Designing a nanobody against a HalOD1 output domain

The target is the HalOD1 output domain-containing protein of Halomicroarcula marina: MATEDADAELSLPHPISGSWSPVTSPTVTLVETIAEAIGRETEAMPPLADAIDPDALDALLSRRYGENGDGLSVSFNYDGLRVTLDTDGYLYVQSRTGTDG

The starting nanobody, numbered sequentially along its chain, is: QVQLVESGGGLVQAGGSLRLSCAASGRTLSGRGVAWFRQAPGKEREFVAAVHWNGKAHYADSVKGRFTISRDNAKNTVFLQMNSLKPEDTAVYYCAAAGLDFVSPYDELYKYWGQGTQVTVSS

Folding the sequences together gives this model.
């Protein structure tokens, strides 16, 4: 077992901005978007459940999708990345800066 | 496979306008973020503008207020309307598409690229 897996947290060379809709769940969209951006298979991604309850996040965001002016924004660490999803249908991902558990 | 073709470049006097188009072979821009980059001789390729599938746009500071990116998803085409052109806008302009509906000002995050179209702005 190579120790690089413990040191090889997810990272992005640069921030990205993506979009999601209720047709595909926001958590599925998030993982697929990151996997595509870093060139990894979705099945090789760290489980999102290790970072946040995906069913709860999907329900929260999708229920409030498209709210005018009173939307919700949720931010959390997903492995080596900082992730923000909002109810306007956007997601933002960047590498964590200065924060490491 | 995604093949991108830019068109609409040419020679224009300073203060003029051009409209660039980026078309994909088949239905290959569906659900993808798309961006324009440009490269002048001897310079690094730089970000110009990007657009999400839903039409939300992002611009480099140097082109804000002068350039407008848009897309016609039914025609699988992205446009860059370039107004108030300056000699400094002279470059080869490239269309690029992401693997999914995301955008970035950094060219290394785009998967598919066109061959470019020359824009020359004379003083």

All structures and binding effects here come from computed models of the complex, not from measurements.

1. Problem: Say whether D101N/F102T, in CDR3, is predicted to hurt or help binding. Solution: It hurts greatly. In the starting binder, D101 hydrogen-bonds to target S19 through both backbone and side chain, while F102 lies against target I16, T33, E36 and A37. The variant has no reliable modelled placement. Threonine is probably too small to replace a ring that bridges a strand and a helix, but the two mutations cannot be judged separately.

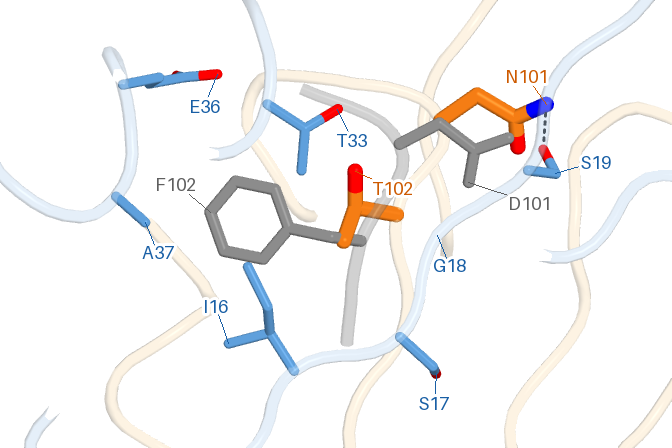
D101N/F102T near target I16, S19, T33, E36 and A37, with old side chains gray, new ones orange and target residues blue. Dashes in these pictures mark polar contacts in a single prediction; some don't hold up in repeat predictions, and the text doesn't count them.

2. Problem: Does G99Y, in CDR3, reduce predicted binding? Solution: Yes, sharply. The binder's G99 only grazes target E36, and with tyrosine there the model cannot settle on a complex. A glycine may matter without making much contact, because it leaves room and allows backbone bends that other residues resist.

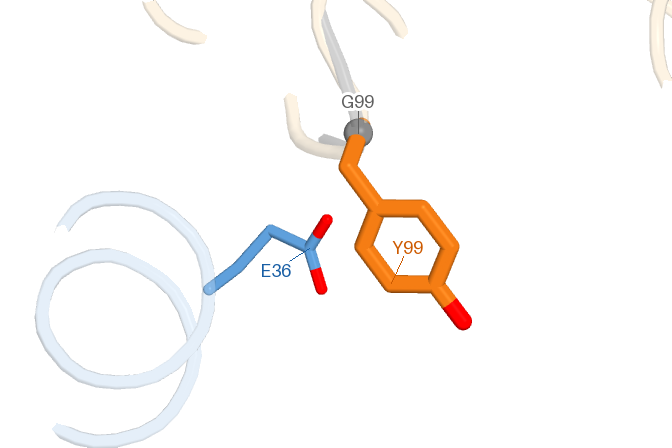
G99Y beside target E36, with the variant laid onto the earlier design's pose.

3. Problem: I'm deciding whether to order V103F/L109M, both in CDR3. Is it expected to bind better or worse than the starting design? Solution: Worse; predicted binding drops. F103 keeps the backbone hydrogen bond that V103 makes with target S17, so the larger side chain adds no contact. M109 rests on target P13 and H14, where leucine rests on H14 and I16, and the binder's F102 loses touch with target E36. The loop seems to shift, though this pair alone cannot show which mutation is responsible.

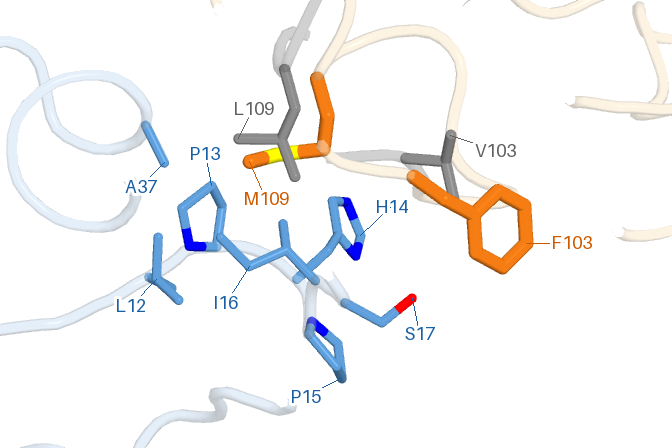
V103F/L109M near target P13, H14, I16 and S17.

4. Problem: Say whether E108Y, in CDR3, hurts or helps modelled binding. Solution: It hurts badly. The binder's E108 lies against target H14 and hydrogen-bonds to it, whereas the tyrosine variant yields no convincing complex. A carboxylate is a natural partner for a histidine ring, and a bulky, neutral phenol probably cannot reproduce that pairing.

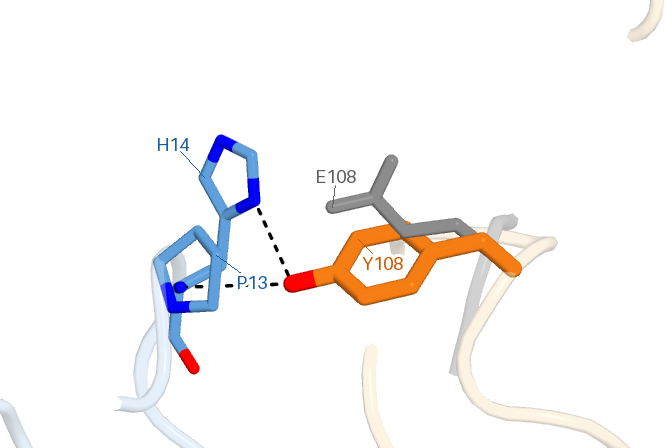
E108Y beside target P13 and H14.

5. Problem: Does H52F/K56R, in CDR2, reduce predicted binding? Solution: No, it increases it, and this variant becomes the current lead. The binder's H52 hydrogen-bonds to target S17 and lies over S17, G18 and Y90. F52 gives up the bond but extends that coverage to S19. R56 leans on target Y90, as lysine does. Target G18 has no side chain, so the strand may offer a flat landing for a nonpolar ring, although the gain belongs to the pair.

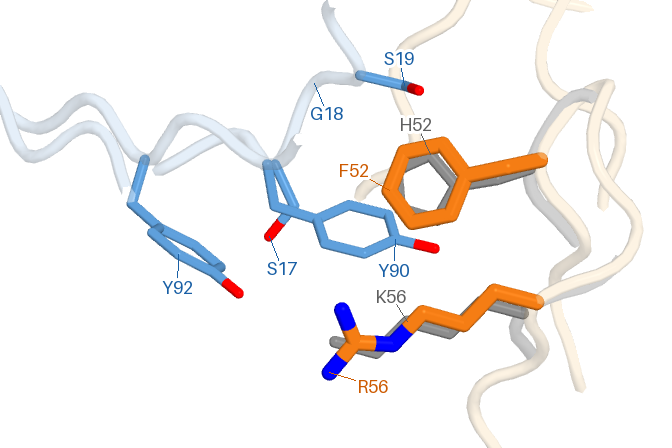
H52F/K56R near target S17, G18, S19 and Y90.

6. Problem: I'm weighing an order for F52M/E108Y. Is it expected to bind better or worse than the current lead? Solution: Much worse. The variant replaces both the CDR2 ring over target S17, G18, S19 and Y90 and the CDR3 partner of target H14, and no dependable arrangement emerges. E108Y does similar damage alone in variant 4, so we learn little about methionine at 52.

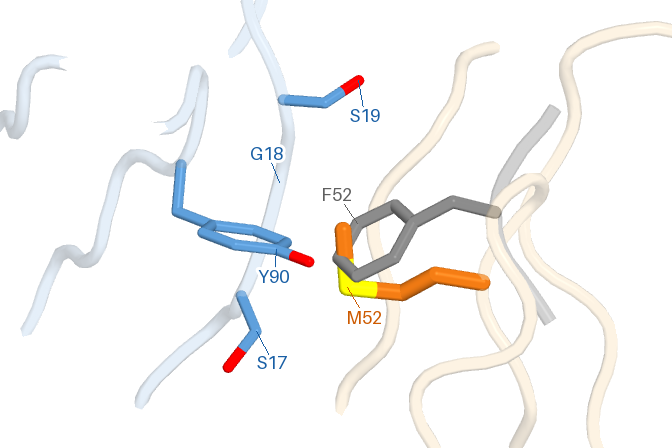
F52M near target S17, G18, S19 and Y90.

7. Problem: Say whether D101S/Y106H, in CDR3, is predicted to hurt or help. Solution: It hurts severely. In the current lead, D101 pairs its backbone with target S19, and Y106 rests on target H14. The model cannot place the variant with any certainty. Serine has the same backbone groups as aspartate and histidine is still a ring, so the contacts give no clear explanation, and either mutation could be the cause.

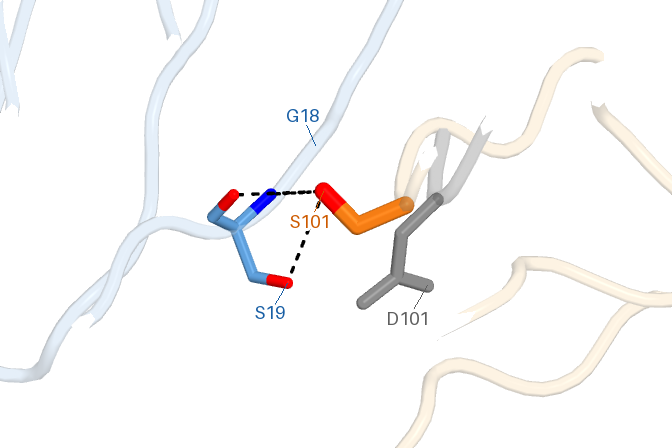
D101S beside target G18 and S19.

8. Problem: Does G99A/E108R, in CDR3, reduce computed binding? Solution: Yes, by a wide margin, and the binder sits differently on the target. A99 makes no consistent contact, where glycine brushes target E36. R108 loses the hydrogen bond to target H14 and only skims H14, P15 and A37. Reversing the charge beside the histidine is a plausible cause, but a methyl group at 99 could also disturb the loop.

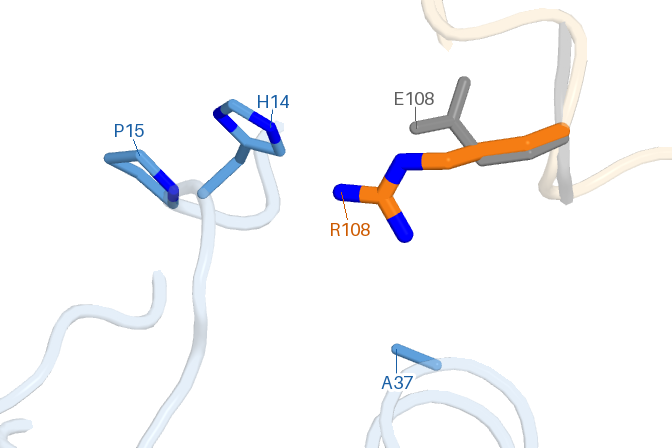
E108R near target H14, P15 and A37, with the old binder laid onto the new pose.

9. Problem: Suppose I'm considering an order for K111Y, in CDR3. Should I expect better or worse binding than from the current lead? Solution: Far worse; predicted binding falls steeply. The binder's K111 forms a salt bridge with E36 on the target helix, and the tyrosine variant finds no credible docking. A long, flexible, positive side chain suits an exposed glutamate, and tyrosine probably offers neither the charge nor the fit.

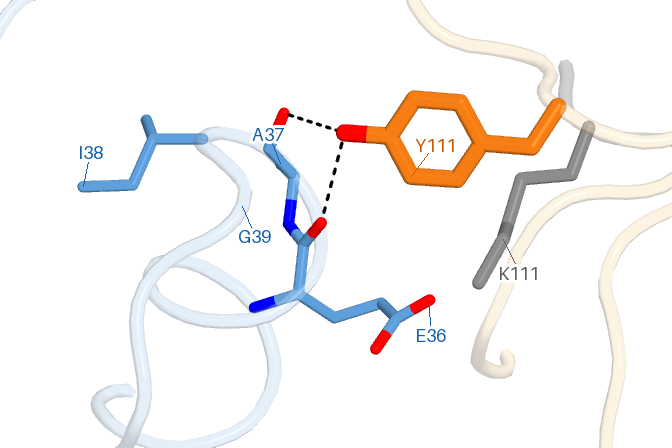
K111Y near target E36 and A37.

10. Problem: Say whether F52M/K111H hurts or helps predicted binding. Solution: It hurts. In CDR2, M52 covers the same target residues as phenylalanine: S17, G18, S19 and Y90. In CDR3, H111 makes a hydrogen bond to target E36 in place of the salt bridge. Nearby, the binder's E108 lets go of target H14 and its L109 leaves I16, while Y106 picks up target P13. These changes cluster in CDR3, which points toward K111H without clearing F52M.

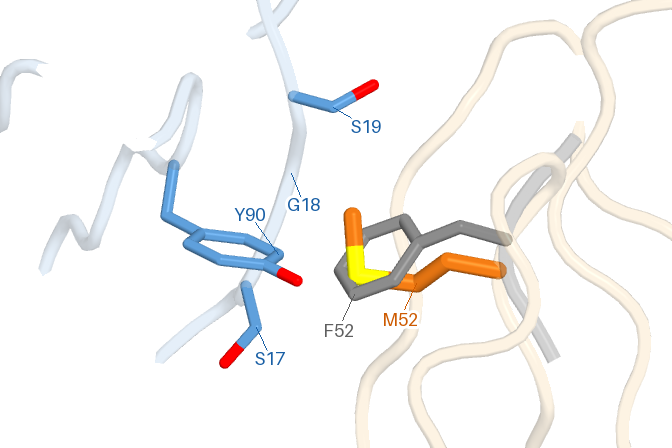
F52M against target S17, G18, S19 and Y90.

11. Problem: Does F102I, in CDR3, reduce predicted binding? Solution: Yes, heavily. Phenylalanine spans target I16, T33, E36 and A37, while isoleucine keeps only T33 and adds G18. The binder's S104 now meets target I16, but L109 loses it, and E108 parts from target H14. Being hydrophobic is apparently not enough at 102: a short, branched side chain seems unable to fill the space and support the rest of the loop.

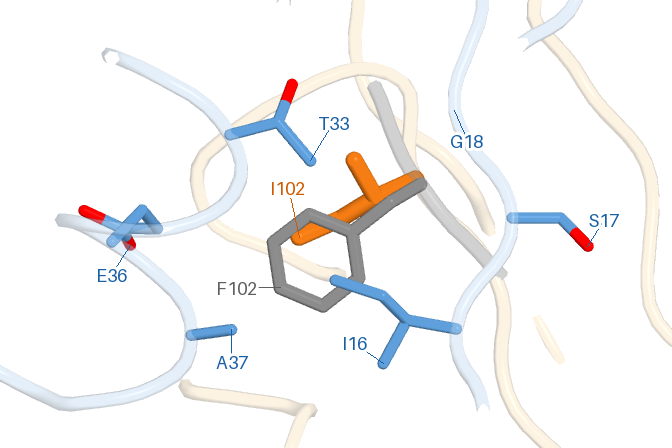
F102I among target I16, G18, T33, E36 and A37.

12. Problem: I'm deciding whether to order Y106L/L109V, both in CDR3. Is predicted binding better or worse than for the current lead? Solution: Worse, and by a lot. The binder's Y106 sits on target H14 and its L109 on target I16. With both made smaller, the model gives no trustworthy complex. Leucine lacks a flat face for the histidine and valine may fall short of the isoleucine, though their effects are not separated here.

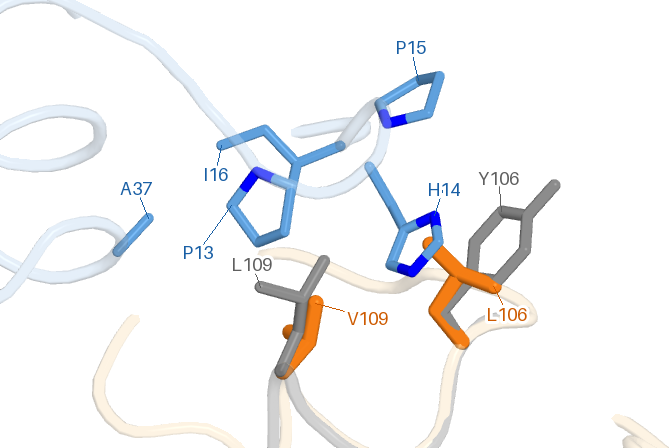
Y106L/L109V near target H14, P15 and I16, with the variant laid onto the earlier design's pose.

13. Problem: Say whether F52Y/D101Q is expected to hurt or help binding. Solution: It hurts greatly. The binder's F52, in CDR2, and D101, in CDR3, both meet the target strand at S19, and the variant has no well-defined position on the target. An added hydroxyl could crowd the surface around target Y90, or glutamine could upset the backbone pairing at 101. This result cannot tell the two apart.

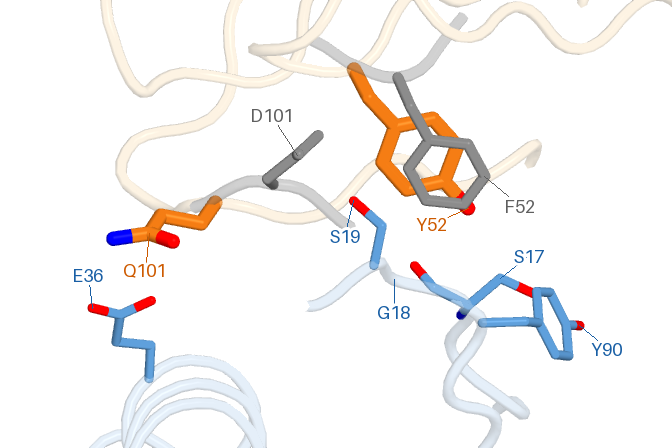
F52Y/D101Q near target S17, G18, S19 and Y90.

14. Problem: Does F102G, in CDR3, reduce modelled binding? Solution: Yes, drastically. Glycine removes the whole side chain that lies against target I16, T33, E36 and A37, and no reliable complex remains. It probably both empties that space and loosens the loop. Together with F102I, this single mutation marks position 102 as a likely anchor.

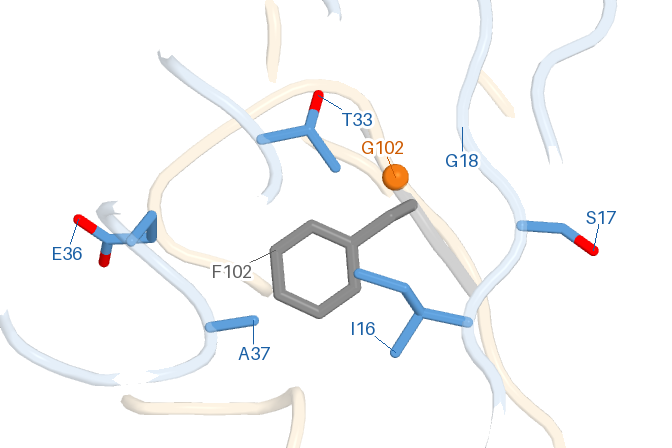
F102G near target I16, T33, E36 and A37.

15. Problem: I might order F102W/Y106F, both in CDR3. Is it expected to bind better or worse than the current lead? Solution: Better; predicted binding improves, and it becomes the current lead. W102 keeps the packing on target I16, T33 and A37 and adds a hydrogen bond to E36, presumably through its indole NH. F106 covers target P15 as well as H14, so the tyrosine hydroxyl appears dispensable. Meanwhile the binder's L109 slips off target I16 and reaches P13. Both new rings look well suited, and neither can take sole credit.

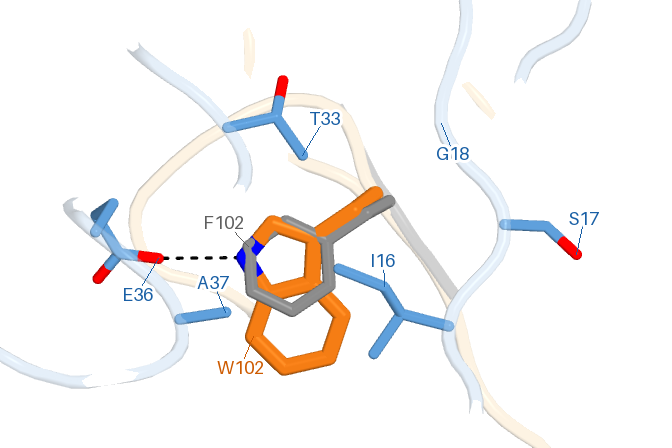
F102W among target I16, T33, E36 and A37.

16. Problem: Say whether L109M, in CDR3, is predicted to hurt or help. Solution: It helps, and this variant is now the current lead. Leucine touches target P13 and H14; methionine keeps both and regains I16, probably because its unbranched chain reaches farther. The same mutation is part of the weaker variant 3, where it misses I16. That casts suspicion on V103F, although the surrounding binder residues also differ between the two.

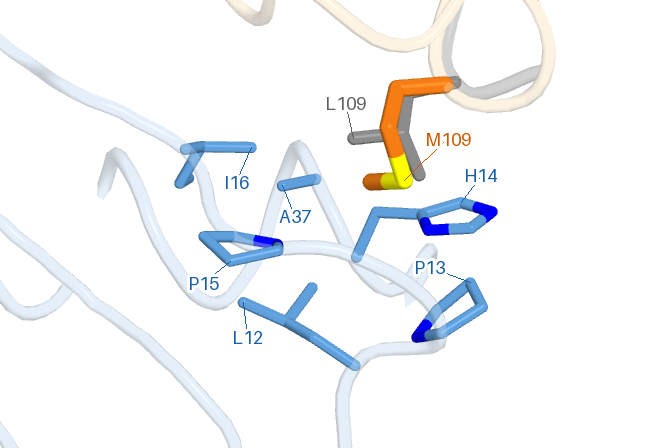
L109M near target P13, H14 and I16.

17. Problem: Does D101E, in CDR3, reduce predicted binding? Solution: Yes, it reduces it. The binder's D101 shares a backbone hydrogen bond with target S19, whereas E101 merely rests against that residue. A new hydrogen bond from the binder's N54 to S19 does not make up the difference. The charge is unchanged, so the extra length probably disturbs the backbone pairing.

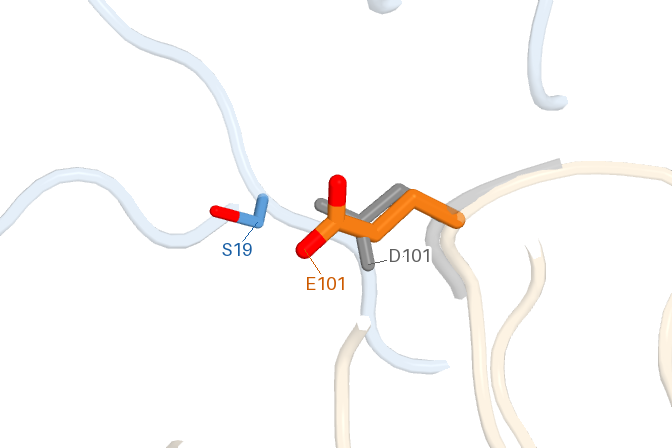
D101E beside target S19.

The best design overall is variant 16, carrying H52F/K56R/F102W/Y106F/L109M. It has a confidently modelled interface and is predicted to bind far better than the starting nanobody.

Its sequence is: QVQLVESGGGLVQAGGSLRLSCAASGRTLSGRGVAWFRQAPGKEREFVAAVFWNGRAHYADSVKGRFTISRDNAKNTVFLQMNSLKPEDTAVYYCAAAGLDWVSPFDEMYKYWGQGTQVTVSS

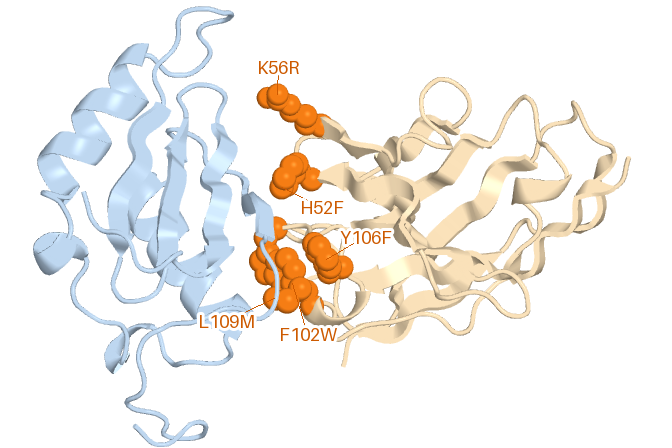
The whole final complex, with the target pale blue, the binder pale orange and the side chains that differ from the start as orange spheres.

What does this target want from a binder? The predictions favor a CDR3 that pairs with the target's strand, backbone to backbone, through D101 at S19 and V103 at S17, while S104 hydrogen-bonds to the backbone of target P15. They favor a large aromatic at binder position 102, between target I16 and the helix, with tryptophan also able to bond to target E36. The binder's L100 adds packing on target E32 and E36.

Around the target's P13–I16 stretch, the models prefer a ring at binder position 106, glutamate at 108 to partner target H14, and a long, flexible nonpolar residue at 109. In CDR2, they prefer phenylalanine at 52 over the target strand, together with arginine at 56, which both packs against and hydrogen-bonds to target Y90 in the final model.

The predictions argue against a small or branched residue at 102, tyrosine at 99 or 108, and replacing D101, even with glutamate. They also favor keeping K111, although its salt bridge to target E36 is not among the final model's contacts. The evidence against phenylalanine at 103, methionine or tyrosine at 52, and smaller residues at 106 and 109 is weaker, because it comes only from paired mutations.